# Varying an antibody Fv against ribosomal protein uL29

The target was the large ribosomal subunit protein uL29 from Chloroflexota: MRVHDVRELNDDQLREELTKAYREYQNLRFRMTTNQLPDTNQPKLVRKSIARLKTIMRERGLDQ

The starting binder was an antibody Fv with these variable domains: VH: EVQLVQSGAEVKKPGASVKVSCKASGYTSLIAYTHWVRQAPGQGLEWIGGIVRLRNRTIYRRKFQGRVTMTADTSTSTVYMELSSLRSEDTAVYYCAREYFDPVAYWGQGTLVTVSS VL: DVQVTQSPSSLSASVGDRVTITCRSSQSIDPDDDENSLSWYLHKPGKAPQLLIYEISTRQSGVPDRFSGSGSGTDFTLTISSLQPEDFATYYCMQDYNNRLTFGQGTKVEIK

Here is the predicted structure of the unmutated complex.
């Protein structure tokens, strides 16, 4: 996930992308917990992307 | 999990165009990239270009500028690569690959394009 | 445009050998730059390329720990500590520089 593309998202698109990232994170955590997915670096990569999205949301005053 | 499914093999004559599709299963993103990479017989991997769904922005390798067009269909989660003015040296397996949260790790199965008289 | 050169172009090795493949780029890589990265791929005929290493030294999920990546600046190395029968393939380094991908020419690893 590239910062320059995140900065080009409008506010509604930014919220939507964050929702998708949280959903993917929860799906990965569920699959790992139920042994449907081996230990991987995927949740770490998704967390990094969530943090990046949240940083831009905070800059725009969209976070609570 | 993400899967990329490409359209089937194509046989074309020199001077024609080919349009290869790449459909992603699962969720889509405006900021995910689809890259196109080919391998001609006896040759290495060659990047052609990429497209991001956001404003359908494209980046083409200079060698292909003017012959390649990449487009995305949001409603079907499908990306297309069209290569025009085909030559025999364009005979290759064409792969799509996705970049989103992770590096370029998810690849389509490949599409053989054969250009022959 | 970024130039990426691999060495050697091919090599012959036996099962159990330590294999080293090098990659040199015309564009220096800062490991903290998200827009400039180096990866290693394995490719077998009839299959899609398989990511082995990304961000110079991070192993992709499911990749055995006999594969390791290292390097800095313009010089990078893929090491296979003990070659296995399934490791006979062509290996590519790839640099991502500002959304442009450049593959090395490949290194074919053959059975001796």
């Amino acid at each position: 996930m590239r910062v320059h593309d995140v900065r080009e998202l409008n506010d509604d698109q930014l919220r939507e992308e964050l929702t998708k990232a949280y959903r993917e994170y929860q799906n990965l955590r569920f699959r790992m917990t139920t042994n449907q997915l081996p230990d991987t670096n995927q949740p770490k990569l998704v967390r990094k992307s969530i943090a990046r999205l949240k940083t831009i949301m905070r800059e725009r005053g969209l976070d609570q | 999990e993400v899967q990329l499914v490409q359209s089937g093999a194509e046989v074309k004559k020199p001077g024609a165009s080919v349009k290869v599709s790449c459909k992603a299963s699962g969720y889509t993103s405006l900021i995910a990239y689809t890259h196109w990479v080919r391998q001609a017989p006896g040759q290495g991997l060659e990047w052609i270009g990429g497209i991001v769904r956001l404003r359908n922005r494209t980046i083409y390798r200079r060698k292909f500028q003017g012959r390649v067009t990449m487009t995305a269909d949001t409603s079907t989660s499908t990306v297309y690569m069209e290569l025009s003015s085909l030559r025999s040296e364009d005979t290759a397996v064409y792969y799509c690959a996705r970049e989103y949260f992770d590096p370029v790790a998810y690849w389509g199965q490949g599409t053989l394009v054969t250009v022959s008289s | 445009d970024v130039q990426v050169t691999q060495s050697p172009s091919s090599l012959s090795a036996s099962v159990g050998d330590r294999v080293t493949i090098t990659c040199r780029s015309s564009q220096s890589i800062d490991p903290d730059d998200d827009e400039n990265s180096l990866s290693w791929y394995l490719h077998k005929p009839g299959k899609a390329p398989q990511l082995l290493i990304y961000e110079i030294s991070t192993r992709q999920s499911g990749v055995p720990d006999r594969f390791s990546g290292s390097g800095s600046g313009t010089d990078f190395t893929l090491t296979i500590s003990s070659l296995q029968p399934e490791d006979f393939a062509t290996y590519y380094c790839m640099q991502d520089y500002n959304n442009r991908l450049t593959f090395g020419q490949g290194t074919k690893v053959e059975i001796k």

Heavy- and light-chain residues carry the prefixes H: and L:, target residues carry none, and numbering is sequential along each chain. All structures and effects described here came from computation rather than experiment.

The site comprised the target's N-terminal M1 and R2, several helical stretches and a loop around D39. In the starting model, heavy-chain CDRs H1 and H2 lay against D5, E8, L9 and E17, while CDR-H3 reached M1, A21, E24 and V46. The light chain met R2 and the helical surface running from N41 to R52. This design served as the first lead.

## 1. Candidate H:I31R

Predicted binding of the target deteriorated after H:I31R. In CDR-H1, the isoleucine had packed against target M1, D5 and L9. Arginine kept these neighbors and added salt bridges to D5 and E8 and a hydrogen bond to the D5 backbone.

Despite some further gains elsewhere, H:R57 lost its bridge to D5, H:L54 lost contact with L9, and H:F101 with M1. A long, charged side chain may have disturbed this partly hydrophobic patch more than its salt bridges could repay. The starting design remained the current lead.

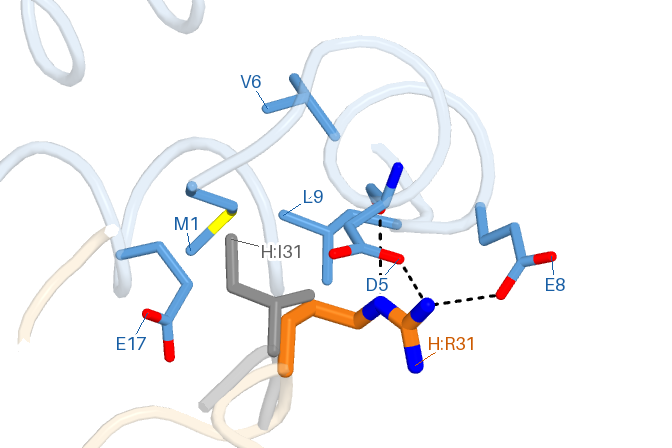
H:I31R is shown with the old side chain in gray, the new one in orange, and target M1, D5, V6, E8, L9 and E17 in blue. The close-ups each come from a single predicted structure, whose polar contacts are dashed; a bond that most other predictions lack is treated as absent in the text.

## 2. Candidate H:L30G/L:N98S

After H:L30G/L:N98S, the prediction was for improved binding. Glycine in CDR-H1 gave up the leucine's packing against target L9 and Q13 but kept the backbone hydrogen bond to E17. In CDR-L3, the serine grazed R2, where asparagine had made no lasting contact.

Elsewhere, H:R55 gained contacts with E8 and H:Y100 with V46, although hydrogen bonds from the light chain to N41 were lost. Glycine's flexibility may have let the loops settle more favorably, but neither change was tested alone. Both were carried forward in the current lead.

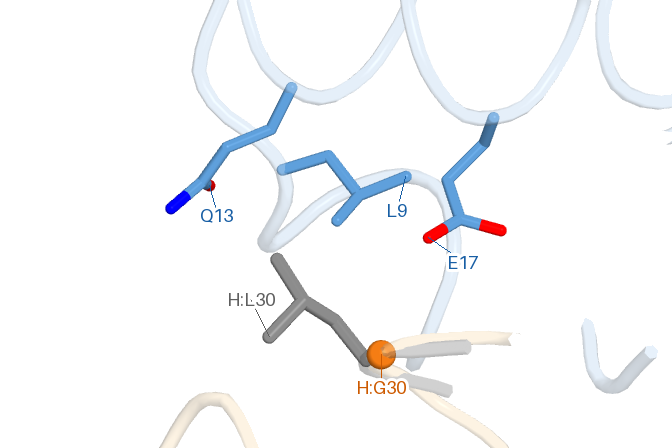
H:L30G is shown beside target L9, Q13 and E17.

## 3. Candidate H:Y27T

Calculations indicated that H:Y27T strongly disfavored complex formation. The CDR-H1 tyrosine had rested against target K20 and E24, one helical turn apart, whereas threonine found no stable partner. H:D102 also lost its packing against L45.

An aromatic ring can cover the aliphatic stems of lysine and glutamate, and threonine was probably too short to do so. The tyrosine was kept.

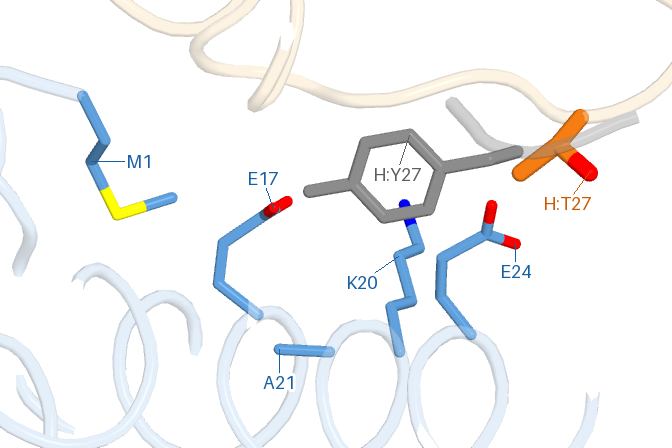
H:Y27T is shown with target M1, E17, K20, A21 and E24.

## 4. Candidate H:S29N/L:S98D

With H:S29N/L:S98D in place, the target was predicted to be engaged far less well than by the current lead. H:S29 in CDR-H1 had hydrogen-bonded to target E17, and asparagine packed against M1 instead. In CDR-L3, a glancing contact with R2 became an equally faint one with target H4.

Losing a hydroxyl well placed for a carboxylate was one plausible cost, and adding a negative charge to the light chain was another. The pairing could not separate them, and neither change was retained.

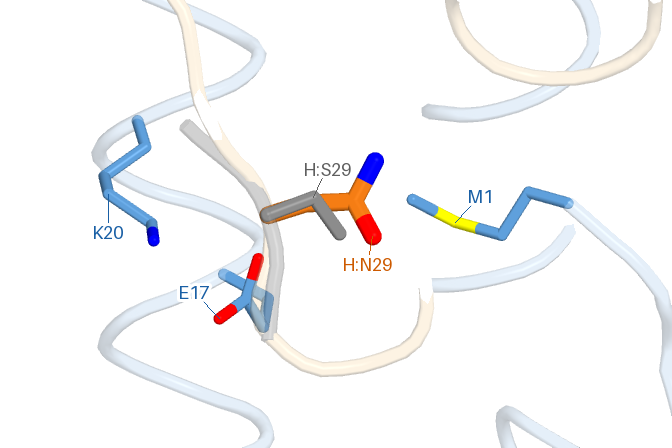
H:S29N is shown near target M1, E17 and K20.

## 5. Candidate H:D102G

In the H:D102G variant, computed binding was stronger than in the current lead. The CDR-H3 aspartate had hydrogen-bonded to the backbone of target M1 and packed against L45. Glycine only brushed M1, while L:S61 gained a hydrogen bond to D39.

A contact can cost more than it returns. Holding a carboxylate against leucine may have carried a desolvation penalty, or glycine may have relaxed the loop. H:D102G joined the current lead.

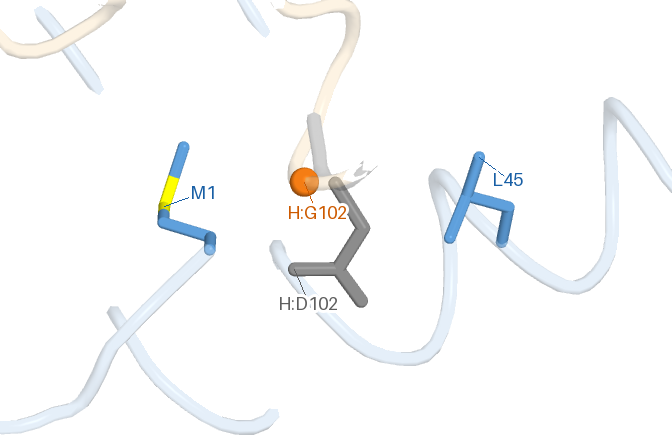
H:D102G is shown with target M1 and L45.

## 6. Candidate H:S29N/H:R55H

Modelled binding deteriorated after H:S29N/H:R55H. Replacing H:S29 again removed its hydrogen bond to target E17, leaving only marginal contacts with M1, E17 and K20. In CDR-H2, H:R55 had packed against E8 and formed a salt bridge with it, but histidine scarcely reached E8 or Q13.

Histidine is shorter than arginine and usually uncharged, which makes it a poorer partner for glutamate. Either loss could have contributed, and the current lead stood.

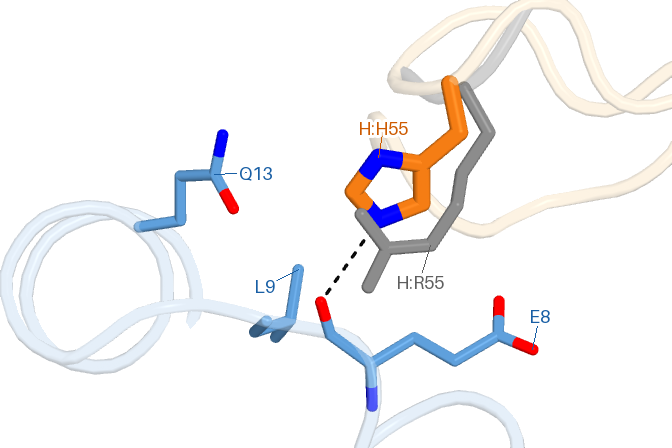
H:R55H is shown beside target E8, L9 and Q13.

## 7. Candidate H:T28W/H:F101H

For H:T28W/H:F101H, the prediction was reduced binding. Tryptophan in CDR-H1 preserved the backbone hydrogen bond to target K20. In CDR-H3, histidine kept the phenylalanine's backbone bond to M1 and its packing against L45, V46 and S49, and added a hydrogen bond to S49. However, it no longer packed against M1, A21 or E24.

The smaller, more polar ring probably filled this space between helices less well. The tryptophan could not be cleared of a role, and losses elsewhere included the bridge from H:R55 to E8. Both changes were dropped.

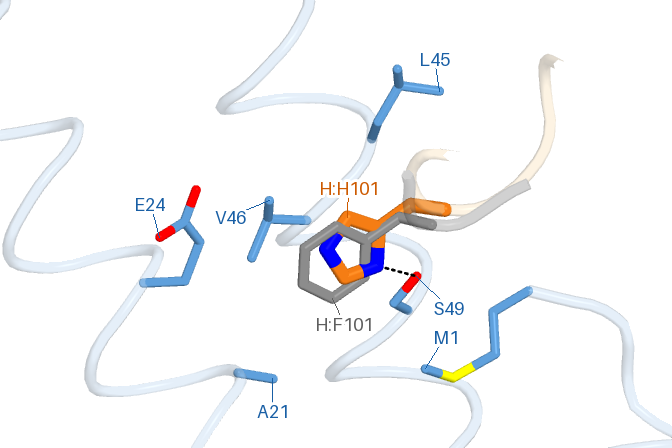
H:F101H is shown among target M1, A21, E24, L45, V46 and S49.

## 8. Candidate L:E35M/L:R59Y

Calculations indicated that L:E35M/L:R59Y was roughly neutral toward complex formation. Methionine in CDR-L1 still lay against target R2 but lacked the glutamate's salt bridge to it and hydrogen bond to target H4. Tyrosine in CDR-L2 kept the backbone bond to N41 and added packing against D39.

Either the lost polar contacts mattered little or the new packing offset them. The current lead was unchanged.

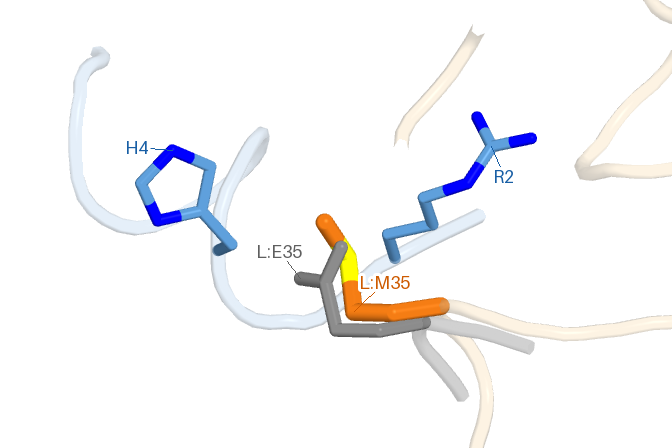
L:E35M is shown with target R2 and H4.

## 9. Candidate L:E35D

With L:E35D in place, the modelled Fv engaged the target about as well as the current lead did. Aspartate, shorter by one methylene group, stopped packing against target R2 but retained the salt bridge and the hydrogen bond to target H4. Side-chain length thus appeared to matter little here, and the glutamate stayed.

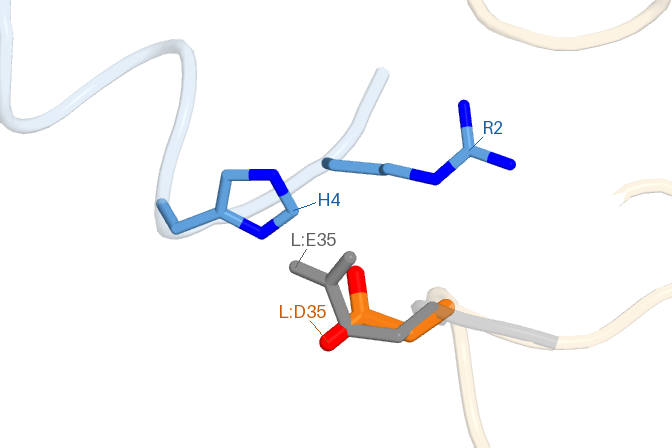
L:E35D is shown beside target R2 and H4.

## 10. Candidate L:E55Q

In the L:E55Q variant, binding was expected to be about as strong as in the current lead. This CDR-L2 glutamate had only skimmed target L45 and K48, and glutamine made no persistent contact. With no salt bridge to K48 at stake, removing the charge apparently cost little. The change was not adopted.

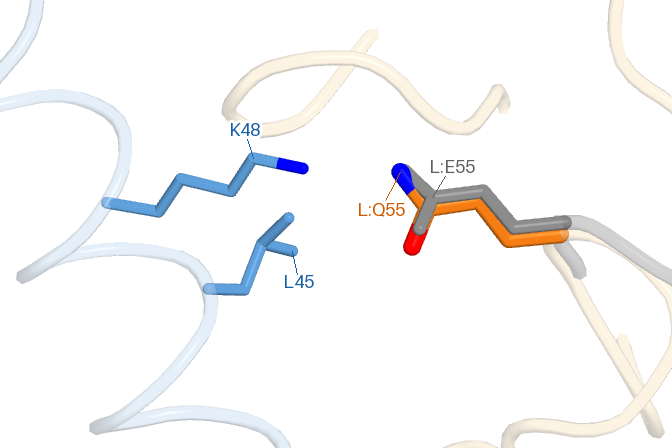
L:E55Q is shown near target L45 and K48.

## 11. Candidate L:E55M

Predicted binding remained comparable after L:E55M. Methionine kept only the faint contact with target L45, while L:S61 gained a hydrogen bond to Q42. Acidic, neutral polar and hydrophobic side chains had now fared alike, suggesting a position at the edge of the interface. The current lead kept its glutamate.

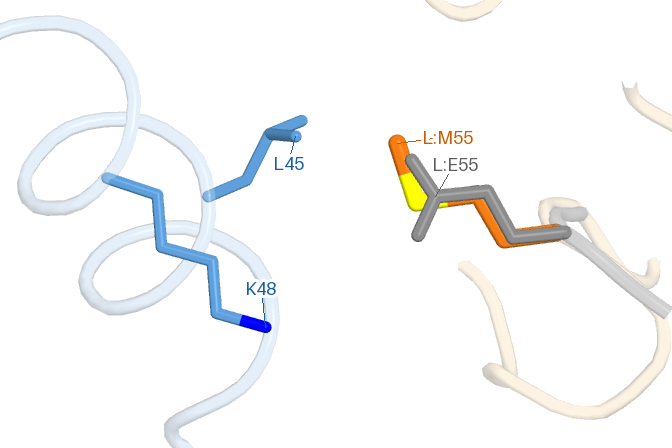
L:E55M is shown with target L45 and K48.

## 12. Candidate H:E99K

After H:E99K, computed binding was sharply reduced. The CDR-H3 glutamate had formed a salt bridge with target R2, whereas lysine held no steady contact. H:F101 gained a backbone hydrogen bond to S49, and L:G62 lost one to D39.

Reversing a charge both removes an attraction and introduces a possible repulsion. A positive group near R2 may therefore have cost more than the broken bridge alone. The change was rejected.

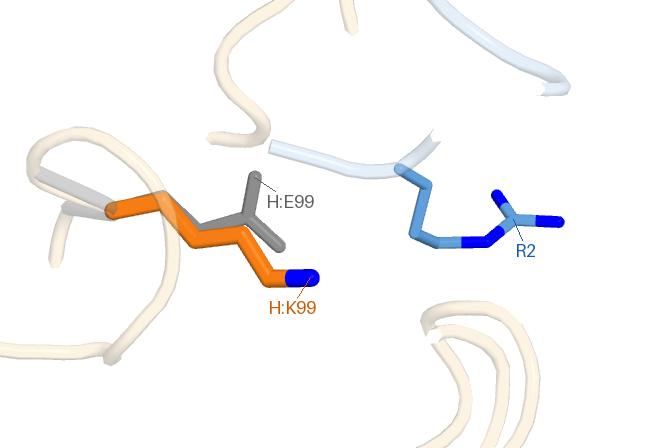
H:E99K is shown with target R2.

## 13. Candidate H:F101V/L:E35D

Calculations indicated that H:F101V/L:E35D greatly disfavored complex formation. Valine retained the backbone bond to target M1 and the packing against L45, V46 and S49, but lost the packing against M1, A21 and E24, as histidine had. The light-chain aspartate kept only its bridge to R2. New hydrogen bonds from the light chain to T40 and N41 did not compensate.

Because L:E35D alone had been about neutral, H:F101V was the likely cause. Valine is hydrophobic but seemingly too small to span both helices. Neither change was kept.

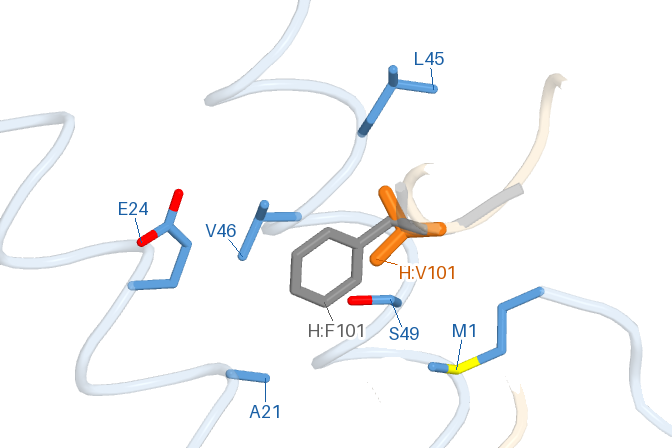
H:F101V is shown among target M1, A21, E24, L45, V46 and S49.

## 14. Candidate L:N99Y

With L:N99Y in place, predicted engagement of the target roughly matched that of the current lead. The CDR-L3 asparagine had hydrogen-bonded to target R2. Tyrosine instead packed against R2 and D5 and hydrogen-bonded to D5.

Meanwhile, H:I31 lost contact with V6, and H:E99 came close to the similarly charged D5. These gains and losses may have cancelled, and the change was not carried forward.

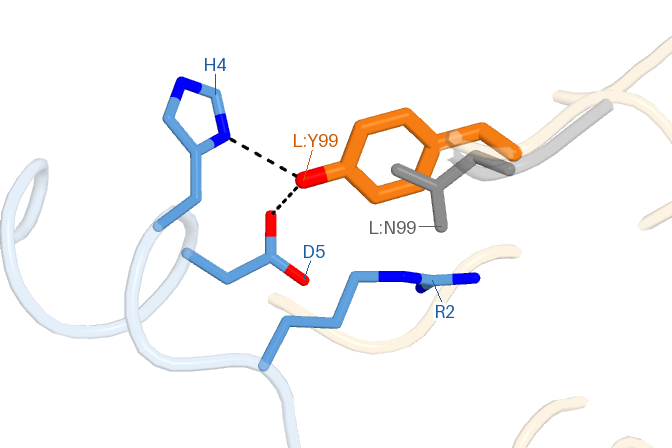
L:N99Y is shown beside target R2, H4 and D5.

## 15. Candidate H:T28N

In the H:T28N variant, modelled binding was about as strong as in the current lead. Asparagine kept the backbone hydrogen bond to target K20, though L:D34 lost one to R2. Threonine, tryptophan and asparagine had all supported the K20 bond, as is reasonable for a contact made by the main chain. The threonine was retained.

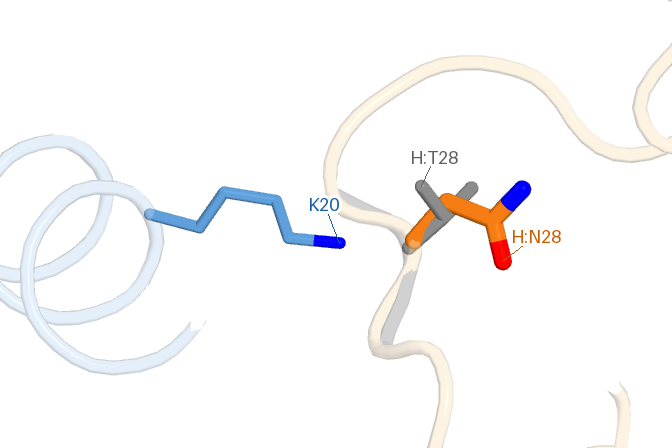
H:T28N is shown with target K20.

## 16. Candidate L:N99H

Predicted binding of the target improved after L:N99H. Histidine exchanged the asparagine's hydrogen bond to target R2 for packing against R2 and D5 and a hydrogen bond to D5. Elsewhere, H:L54 left Q13 and took over packing against E8 from H:R55, and H:E99 lost its salt bridge to R2.

Tyrosine had made the same direct contacts without benefit, so those contacts alone did not explain the gain. The smaller ring may have been easier to accommodate, since H:I31 stayed against V6 this time. The change entered the current lead.

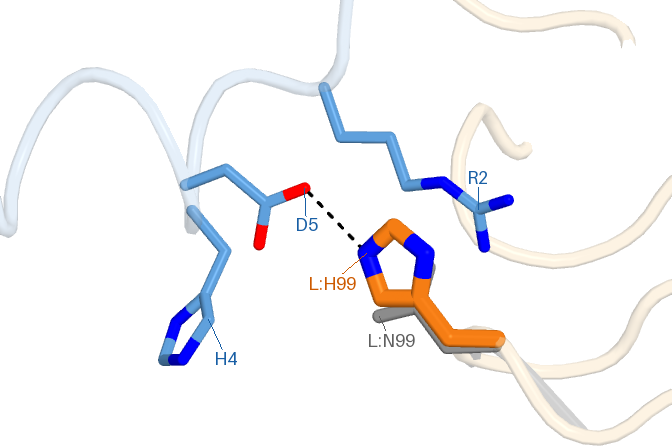
L:N99H is shown beside target R2, H4 and D5.

## The final design and the target's preferences

The best design overall was candidate 16, which carried H:L30G/H:D102G/L:N98S/L:N99H and was predicted to bind far better than the start, with a confidently modelled interface.

Its sequences were: VH: EVQLVQSGAEVKKPGASVKVSCKASGYTSGIAYTHWVRQAPGQGLEWIGGIVRLRNRTIYRRKFQGRVTMTADTSTSTVYMELSSLRSEDTAVYYCAREYFGPVAYWGQGTLVTVSS VL: DVQVTQSPSSLSASVGDRVTITCRSSQSIDPDDDENSLSWYLHKPGKAPQLLIYEISTRQSGVPDRFSGSGSGTDFTLTISSLQPEDFATYYCMQDYSHRLTFGQGTKVEIK

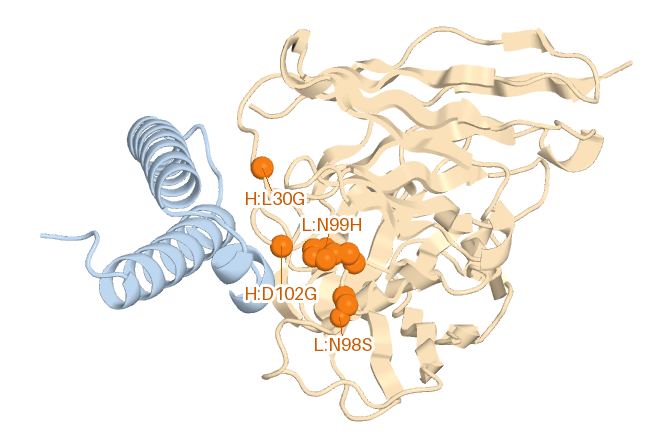
The whole final complex is shown with the target in pale blue, the binder in pale orange and the side chains that differ from the start as orange spheres.

The predictions favored large aromatic side chains against the target's helices: tyrosine at H:27 over K20 and E24, and phenylalanine at H:101 reaching from M1 and A21 to V46 and S49. Beside M1 and L9, isoleucine at H:31 was preferred to arginine. Glycine was favored over aspartate at H:102, and histidine over asparagine or tyrosine at L:99. Glycine at H:30 and serine at L:98 were supported only as a pair.

Around this packing, the favored models placed H:S29 at E17, H:R55 and H:R57 at E8, and the acidic L:E35 and L:D96 at R2, although the separate worth of most of these contacts was not established. H:28, L:35 and L:55 tolerated some substitution without predicted gain.

The predictions argued most strongly against shrinking the aromatic residues at H:27 and H:101 or placing a positive charge at H:99. On the less direct evidence of paired changes, they also argued against giving up the polar contacts of H:S29 and H:R55.